Refining a nanobody against a Kribbella PKD domain protein

Our target is a PKD domain-containing protein from Kribbella.

Target sequence: MLAETKSVVFPGLTVKVQPKDRTLVNFENNVYTDDSKVSSTTVTLLGFPVEVQATPISYTWRFGDGTPALTTSTPGKASPGKEIIHKYLKRGNVRLTVTTNYAARYNVAGTGWQYVPGTVPITGPATPLAIHEAIPVLVDPER

Starting nanobody, numbered sequentially along the chain: QVQLQESGGGLVQPGGSLRLSCAASGTNYTIIIMGWYRQAPGKERELVASITKSGFTTYAESVEGRFTISRDNVKNTLYLQMNSLKPEDTAMYYCRDILRGSWGQGTQVTVSS

A model of the two together, with the target as the first chain:
């Protein structure tokens, strides 16, 4: 039997990274997410419409390499706009995530907005990235 | 991720009562809108009661006056008090974080003589 999934008001966003899929130790990697937006959804609760608005207000990036999470007010930008840069210092494989921190408010049947204290943190799916070392090519000096 | 775990189901005679609980874990924020759904054999899953963080409640006509939804916002726990149970209330009952779309595993309620 298919599991029922209605609407999702708080989207989990995917980290985009440039270069994609693989990079080098000590290389500047640009991170961003390009689907961040104010979400407005109406759910119906047994005949009562409830309008819900979710506003992204900050983003917590986890780079998967043991460095501290970074919180920004911007979702970043694809090249050439590069806003959020991260370097990896060890070869390996990492999984990047972003947690979108939403401010939320809702309005039951038009009776007035109720503001939710704090934020609603939503972590999106992980993005894999392979980190390689550049290996110098030895040049034979015929002299 | 939010994890929801229902409890309190069982076998009960018509006219009896049960109290369902749903514990939410794995989140540090208050769940904004919670609901109880049920699915009887051969039927689609239906919302039977919902409650907002501010206490606004809704009930399906088939349960209004008999079921009471409540929540503990400190513990992120949802309750459904079911009184005057009828055979047609027999179903698997699920709690849901309606806005995140998360479901519990369900608890069976069976009402039979």
């Amino acid at each position: 039997m298919l599991a029922e999934t209605k609407s999702v008001v708080f989207p989990g966003l995917t980290v985009k990274v440039q270069p994609k899929d693989r990079t080098l130790v000590n290389f500047e990697n640009n991170v961003y997410t390009d689907d961040s937006k104010v979400s407005s959804t109406t759910v119906t609760l047994l005949g009562f419409p409830v309008e819900v608005q979710a506003t992204p207000i900050s983003y917590t990036w986890r780079f998967g390499d043991g460095t501290p999470a970074l919180t920004t007010s911007t979702p970043g930008k694809a090249s050439p706009g590069k806003e959020i840069i991260h370097k990896y210092l060890k070869r390996g494989n990492v999984r990047l995530t972003v947690t979108t921190n939403y401010a939320a408010r809702y309005n039951v049947a038009g009776t007035g907005w109720q503001y939710v204290p704090g934020t609603v943190p939503i972590t999106g799916p992980a993005t894999p990235l392979a980190i390689h070392e550049a290996i110098p090519v030895l040049v034979d000096p015929e002299r | 991720q939010v994890q929801l775990q229902e409890s309190g189901g069982g076998l009960v005679q018509p006219g009896g009562s049960l109290r369902l609980s749903c514990a939410a874990s794995g989140t540090n924020y208050t769940i904004i809108i919670m609901g109880w759904y049920r699915q009887a054999p051969g039927k689609e899953r239906e919302l039977v009661a919902s409650i907002t963080k501010s206490g606004f409640t809704t009930y399906a006509e088939s349960v209004e006056g008999r079921f009471t939804i409540s929540r503990d916002n400190v513990k992120n726990t949802l309750y459904l008090q079911m009184n005057s149970l009828k055979p047609e209330d027999t179903a698997m009952y699920y709690c849901r974080d309606i806005l995140r779309g998360s479901w519990g595993q369900g608890t069976q309620v069976t009402v039979s003589s």

Every structure and binding outcome here is a computational prediction, and none has been measured.

We begin in the nanobody's CDR2 loop with phenylalanine 56 to isoleucine. The ring rests on the target's Phe48 and Val108. This swap is predicted to weaken binding, so we keep phenylalanine. Isoleucine reaches only Val108, and its branched shape may suit this spot less than a flat ring.

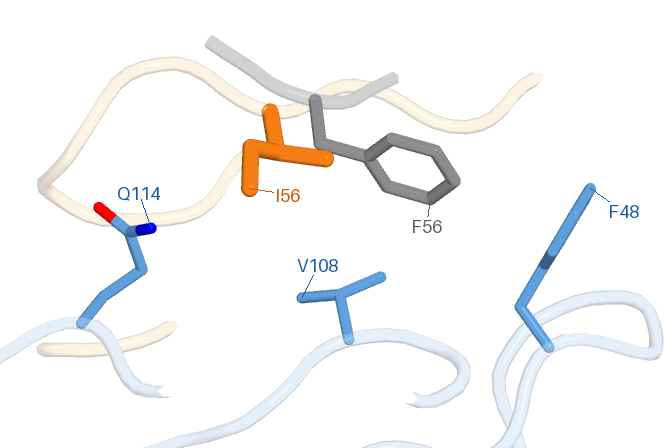
Phenylalanine 56 to isoleucine, with the old side chain gray, the new one orange, and target Phe48, Val108 and Gln114 blue. In every panel, a dashed line is a polar contact in that particular model; some don't hold up in repeat predictions, and the text doesn't count them.

Next is arginine 96 to phenylalanine, in CDR3, where arginine grazes the target's Thr5 and Lys6. Owing to this swap, the modelled complex weakens, and arginine stays. The variant has no reliable placement on the target, so contacts cannot tell us why.

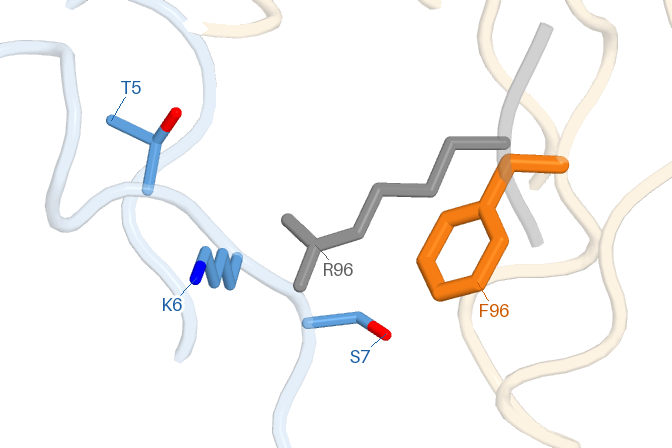
Arginine 96 to phenylalanine, near target Thr5, Lys6 and Ser7.

Now take threonine 58 to leucine. This CDR2 threonine nestles against the target's Leu45, Leu46 and Phe48. Engineered into the working design, the swap greatly loosens predicted binding, and we drop it. No trustworthy arrangement emerges, but the site may be too snug for a larger side chain.

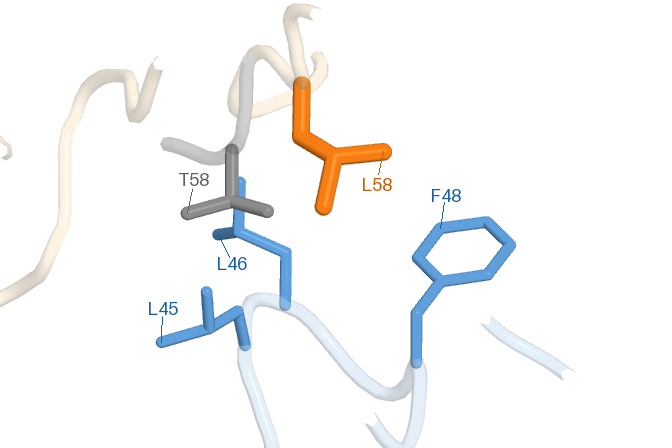
Threonine 58 to leucine, beside target Leu45, Leu46 and Phe48.

Also in CDR2, we try lysine 53 to tyrosine. The lysine only brushes the target's Tyr106 and Pro117. The swap strengthens predicted binding, and this becomes the working design. Tyrosine lies against Pro117, probably helping because aromatic rings stack well on proline. The nanobody's Thr52 also gains a hydrogen bond to target Tyr106, while its Leu99 loses packing against target Val9.

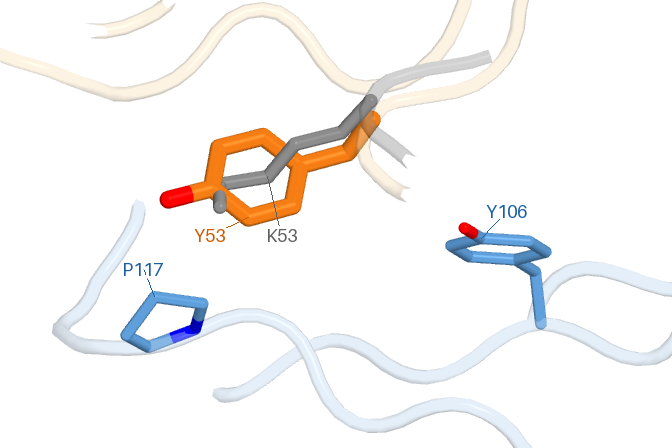
Lysine 53 to tyrosine, with target Tyr106 and Pro117.

In CDR3 comes arginine 100 to methionine. Arginine now skims the target's Ser7, Val120 and Ile122. With this swap the computed complex strengthens, and we carry it forward. Methionine settles against target Phe10 and Ile122, an oily surface that likely prefers a nonpolar side chain to a charged one.

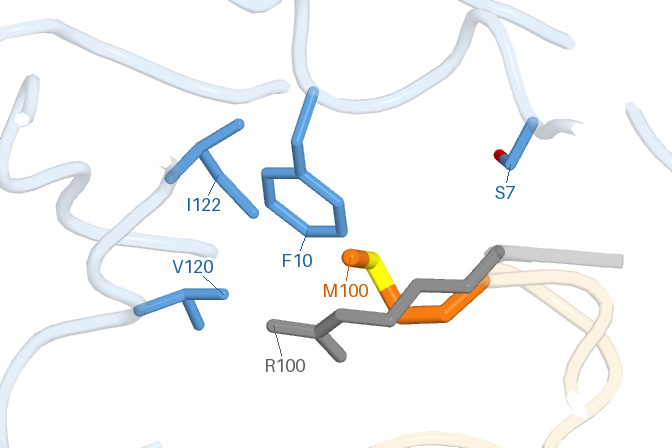
Arginine 100 to methionine, among target Ser7, Phe10, Val120 and Ile122.

Our next design pairs serine 54 to arginine with leucine 99 to tyrosine. In CDR2, the serine hydrogen-bonds to target Tyr106 and touches Gln114. In CDR3, the leucine sits among target Phe10, Val43 and Val52. Together the swaps are expected to loosen binding greatly, and neither is kept. The model finds no convincing fit. Both add bulk at close contacts, but we cannot separate their effects.

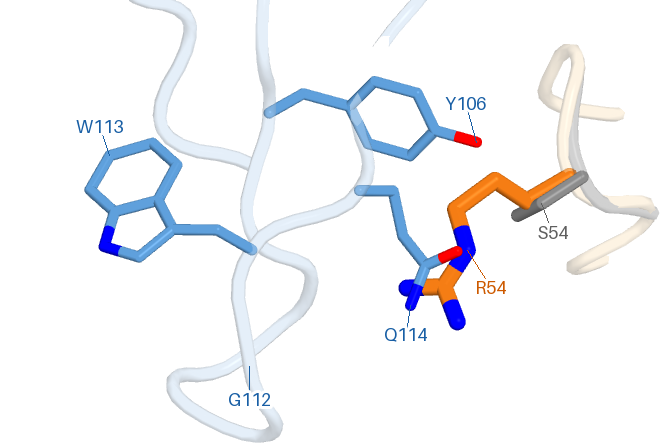
Serine 54 to arginine, overlaid on the earlier design's pose, with target Tyr106, Trp113 and Gln114.

We return to CDR3 for methionine 100 to isoleucine, where methionine meets the target's Phe10 and Ile122. The swap leaves predicted binding about unchanged, and methionine stays. Isoleucine holds on to Phe10 alone, suggesting that nonpolar contact with that ring matters more than reaching Ile122.

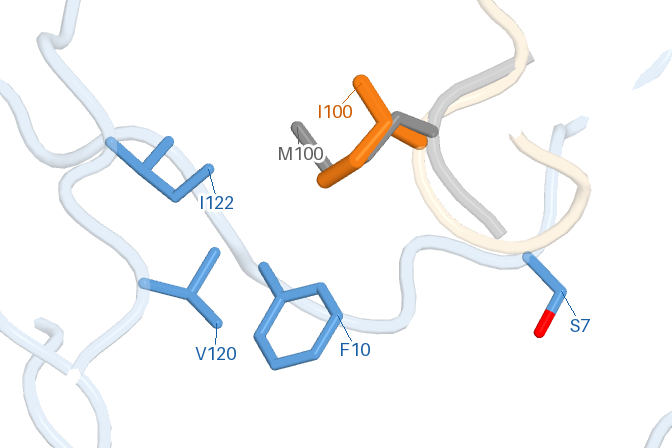
Methionine 100 to isoleucine, among target Ser7, Phe10, Val120 and Ile122.

Consider phenylalanine 56 to tyrosine, again at the ring that touches target Phe48 and Val108. The modelled complex holds much as before, so the working design stands. Tyrosine retains only Val108, while target Leu45 trades contact with the nanobody's Thr58 for its Leu47. Isoleucine also misses Phe48 yet fares worse, so the aromatic ring itself may be what counts.

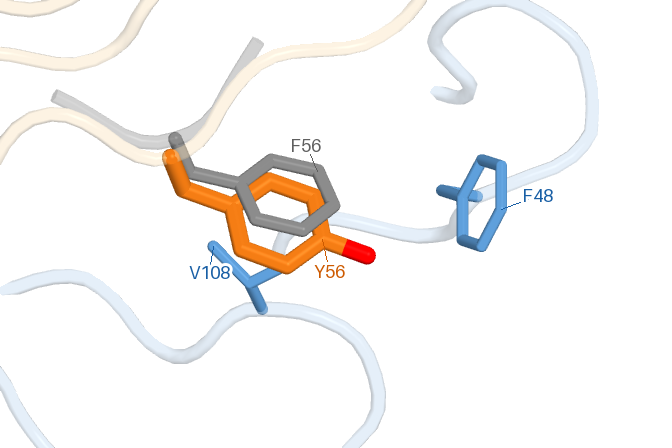
Phenylalanine 56 to tyrosine, beside target Phe48 and Val108.

Then comes arginine 96 to leucine, with arginine now resting on target Ala3. Built into the working design, the swap roughly preserves predicted binding and is not adopted. Leucine meets target Leu2. The nanobody's Leu99 gains a backbone hydrogen bond with target Lys6, and its Met100 reaches Lys6 and Val120, but its Ile32 loses target Phe10. These shifts may cancel, and arginine's charge seems dispensable.

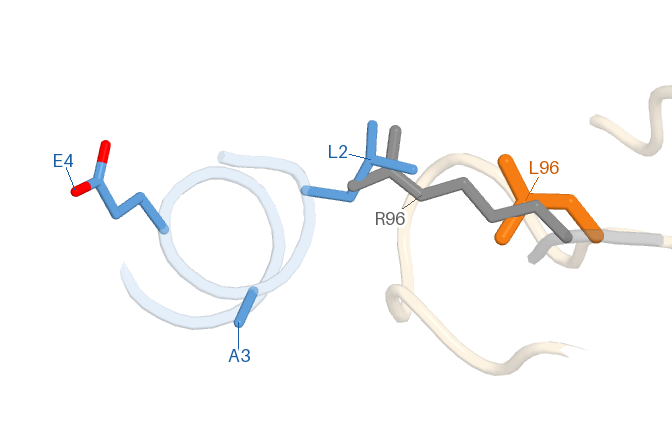
Arginine 96 to leucine, near target Leu2, Ala3 and Glu4.

In CDR1 we combine threonine 30 to asparagine with methionine 34 to leucine. The threonine leans on target Val116, while the methionine has no lasting target contact. The pair strengthens predicted binding, and both join the working design. Asparagine hydrogen-bonds to the backbone of target Pro117, and the nanobody's Asn28 now touches target Pro121. Leucine remains off the interface. The hydrogen bond is a plausible cause, though neither swap is tested alone.

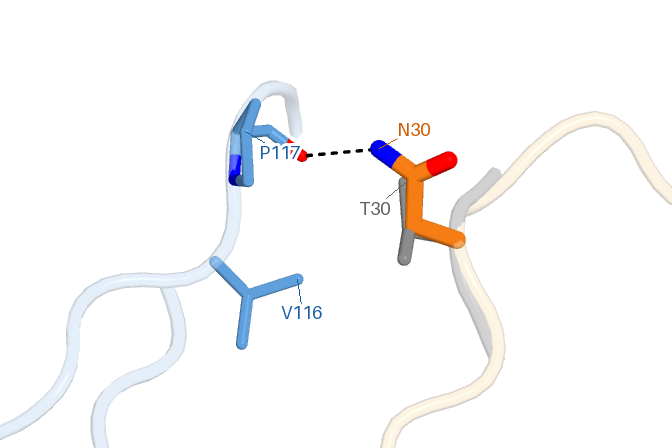
Threonine 30 to asparagine, with target Val116 and Pro117.

We move to tyrosine 59 to threonine, at a CDR2 position that hardly reaches target Leu46. The computed complex stays about as strong, and we retain tyrosine. Threonine makes the same glancing contact, so this side chain probably contributes little.

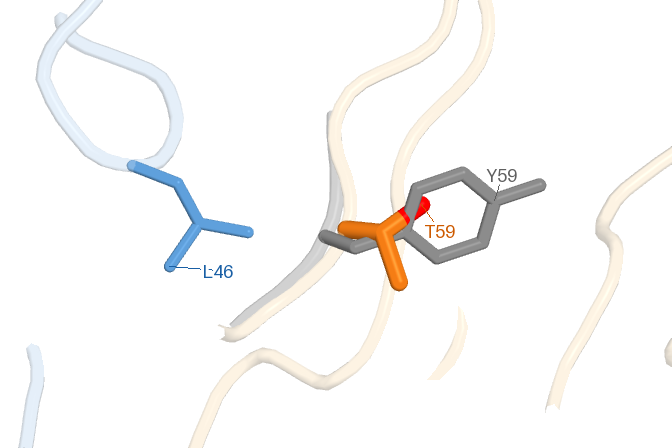
Tyrosine 59 to threonine, near target Leu46.

Back in CDR1, we try tyrosine 29 to lysine. The ring covers the target's Val120 and Pro121. Placed in the working design, this swap loosens predicted binding and is set aside. Lysine finds no stable contact, presumably because a flexible, charged chain is a poor cover for this nonpolar patch.

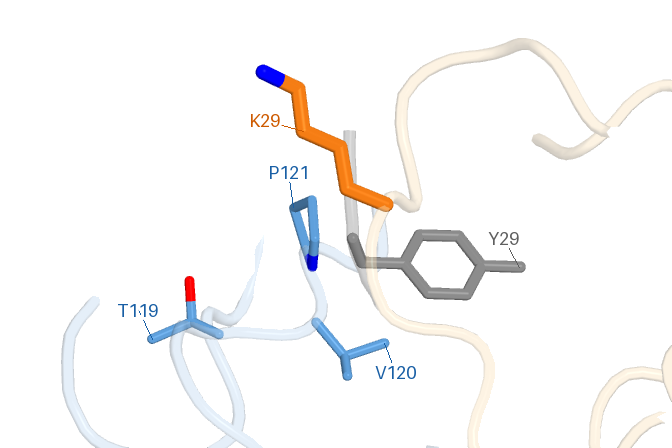
Tyrosine 29 to lysine, beside target Thr119, Val120 and Pro121.

Nearby is isoleucine 33 to tyrosine, where isoleucine presses on target Leu45. The swap weakens modelled binding, so isoleucine remains. Tyrosine touches both Leu45 and Val50 on the target, but the nanobody's Thr58 loses Leu45. The contacts alone do not explain the decline, though the ring may crowd its neighbours.

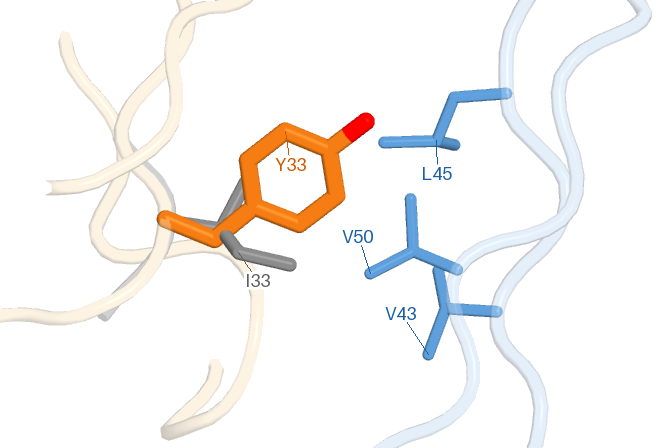
Isoleucine 33 to tyrosine, with target Val43, Leu45 and Val50.

Another design joins phenylalanine 56 to leucine with threonine 58 to methionine. Between them, the original residues cover target Leu45, Leu46, Phe48 and Val108. Owing to these swaps, the predicted complex weakens sharply, and we discard both. There is no dependable pose to inspect. Losing the ring and enlarging position 58 both echo earlier setbacks, so either could be responsible.

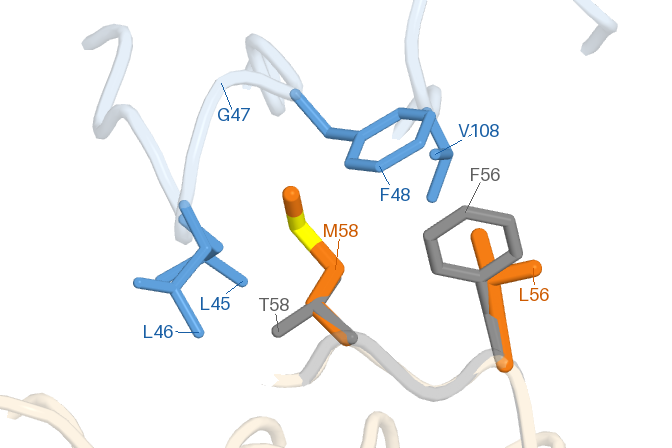
Threonine 58 to methionine and phenylalanine 56 to leucine, overlaid on the earlier design's pose, with target Leu45, Leu46, Phe48 and Val108.

Now for isoleucine 32 to histidine. This CDR1 isoleucine tucks among the target's Phe10, Tyr106 and Val116. Introduced into the working design, the swap greatly loosens predicted binding, and we leave it behind. Histidine exchanges Phe10 for target Pro117. The nanobody's Asn28 and Asn30 lose their contacts, its Ile33 shifts from target Leu45 to Tyr106, and its Ser54 gains a hydrogen bond to target Gln114. A polar ring in this hydrophobic hollow seems to unsettle the whole loop.

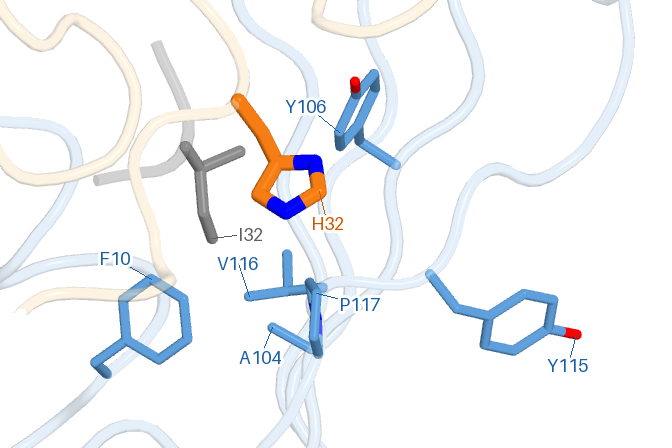
Isoleucine 32 to histidine, among target Phe10, Tyr106, Val116 and Pro117.

We also try asparagine 30 to glutamine with phenylalanine 56 to leucine. The asparagine bonds to the backbone of target Pro117, and the ring contacts target Phe48 and Val108. The pair weakens predicted binding and is not kept. Glutamine merely grazes target Val116 and Pro117, and leucine retains only Val108. The nanobody's Asn28, Arg45 and Thr58 lose target Pro121, Leu2 and Leu45, respectively. Glutamine may be too long for the hydrogen bond, but the missing ring could matter too.

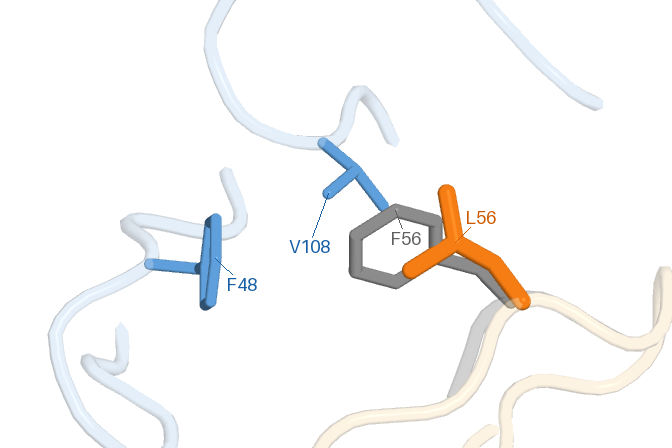
Phenylalanine 56 to leucine, beside target Phe48 and Val108.

The best design overall therefore carries lysine 53 to tyrosine, arginine 100 to methionine, threonine 30 to asparagine and methionine 34 to leucine. It is predicted to bind far better than the starting nanobody, with a confidently modelled interface.

Its sequence: QVQLQESGGGLVQPGGSLRLSCAASGTNYNIIILGWYRQAPGKERELVASITYSGFTTYAESVEGRFTISRDNVKNTLYLQMNSLKPEDTAMYYCRDILMGSWGQGTQVTVSS

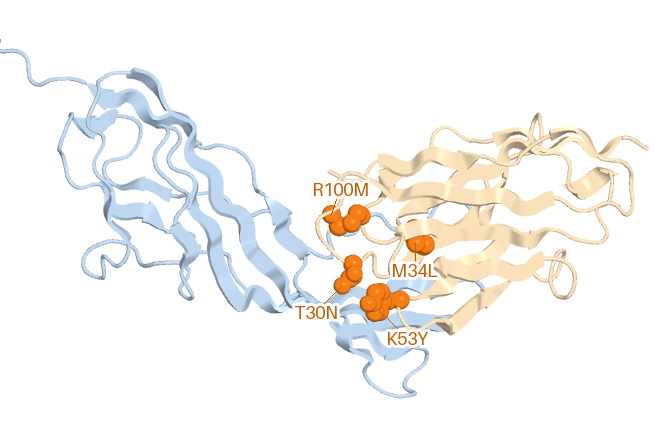
The whole final complex, with the target pale blue, the nanobody pale orange and the changed side chains as orange spheres.

So what does this target want? The predictions favor close-fitting, mostly nonpolar coverage from all three loops. In CDR1, that means a ring at 29 over target Val120 and Pro121, isoleucine at 32 among target Phe10, Tyr106 and Val116, and isoleucine at 33 on target Leu45. In CDR2, they favor tyrosine at 53 against target Pro117, an aromatic at 56 by target Val108, and compact threonine at 58. In CDR3, they favor methionine or isoleucine at 100 against target Phe10, and probably leucine at 99 by target Val43 and Val52.

Small polar residues supply the hydrogen bonds: the nanobody's Thr52 and Ser54 to target Tyr106, and its Asn30 to the backbone of target Pro117. Position 59 looks tolerant, and 96 accepts leucine but not phenylalanine. The predictions argue against charge at 29, 53 and 100, a polar ring at 32, an aliphatic residue at 56, and extra bulk at 33 or 58.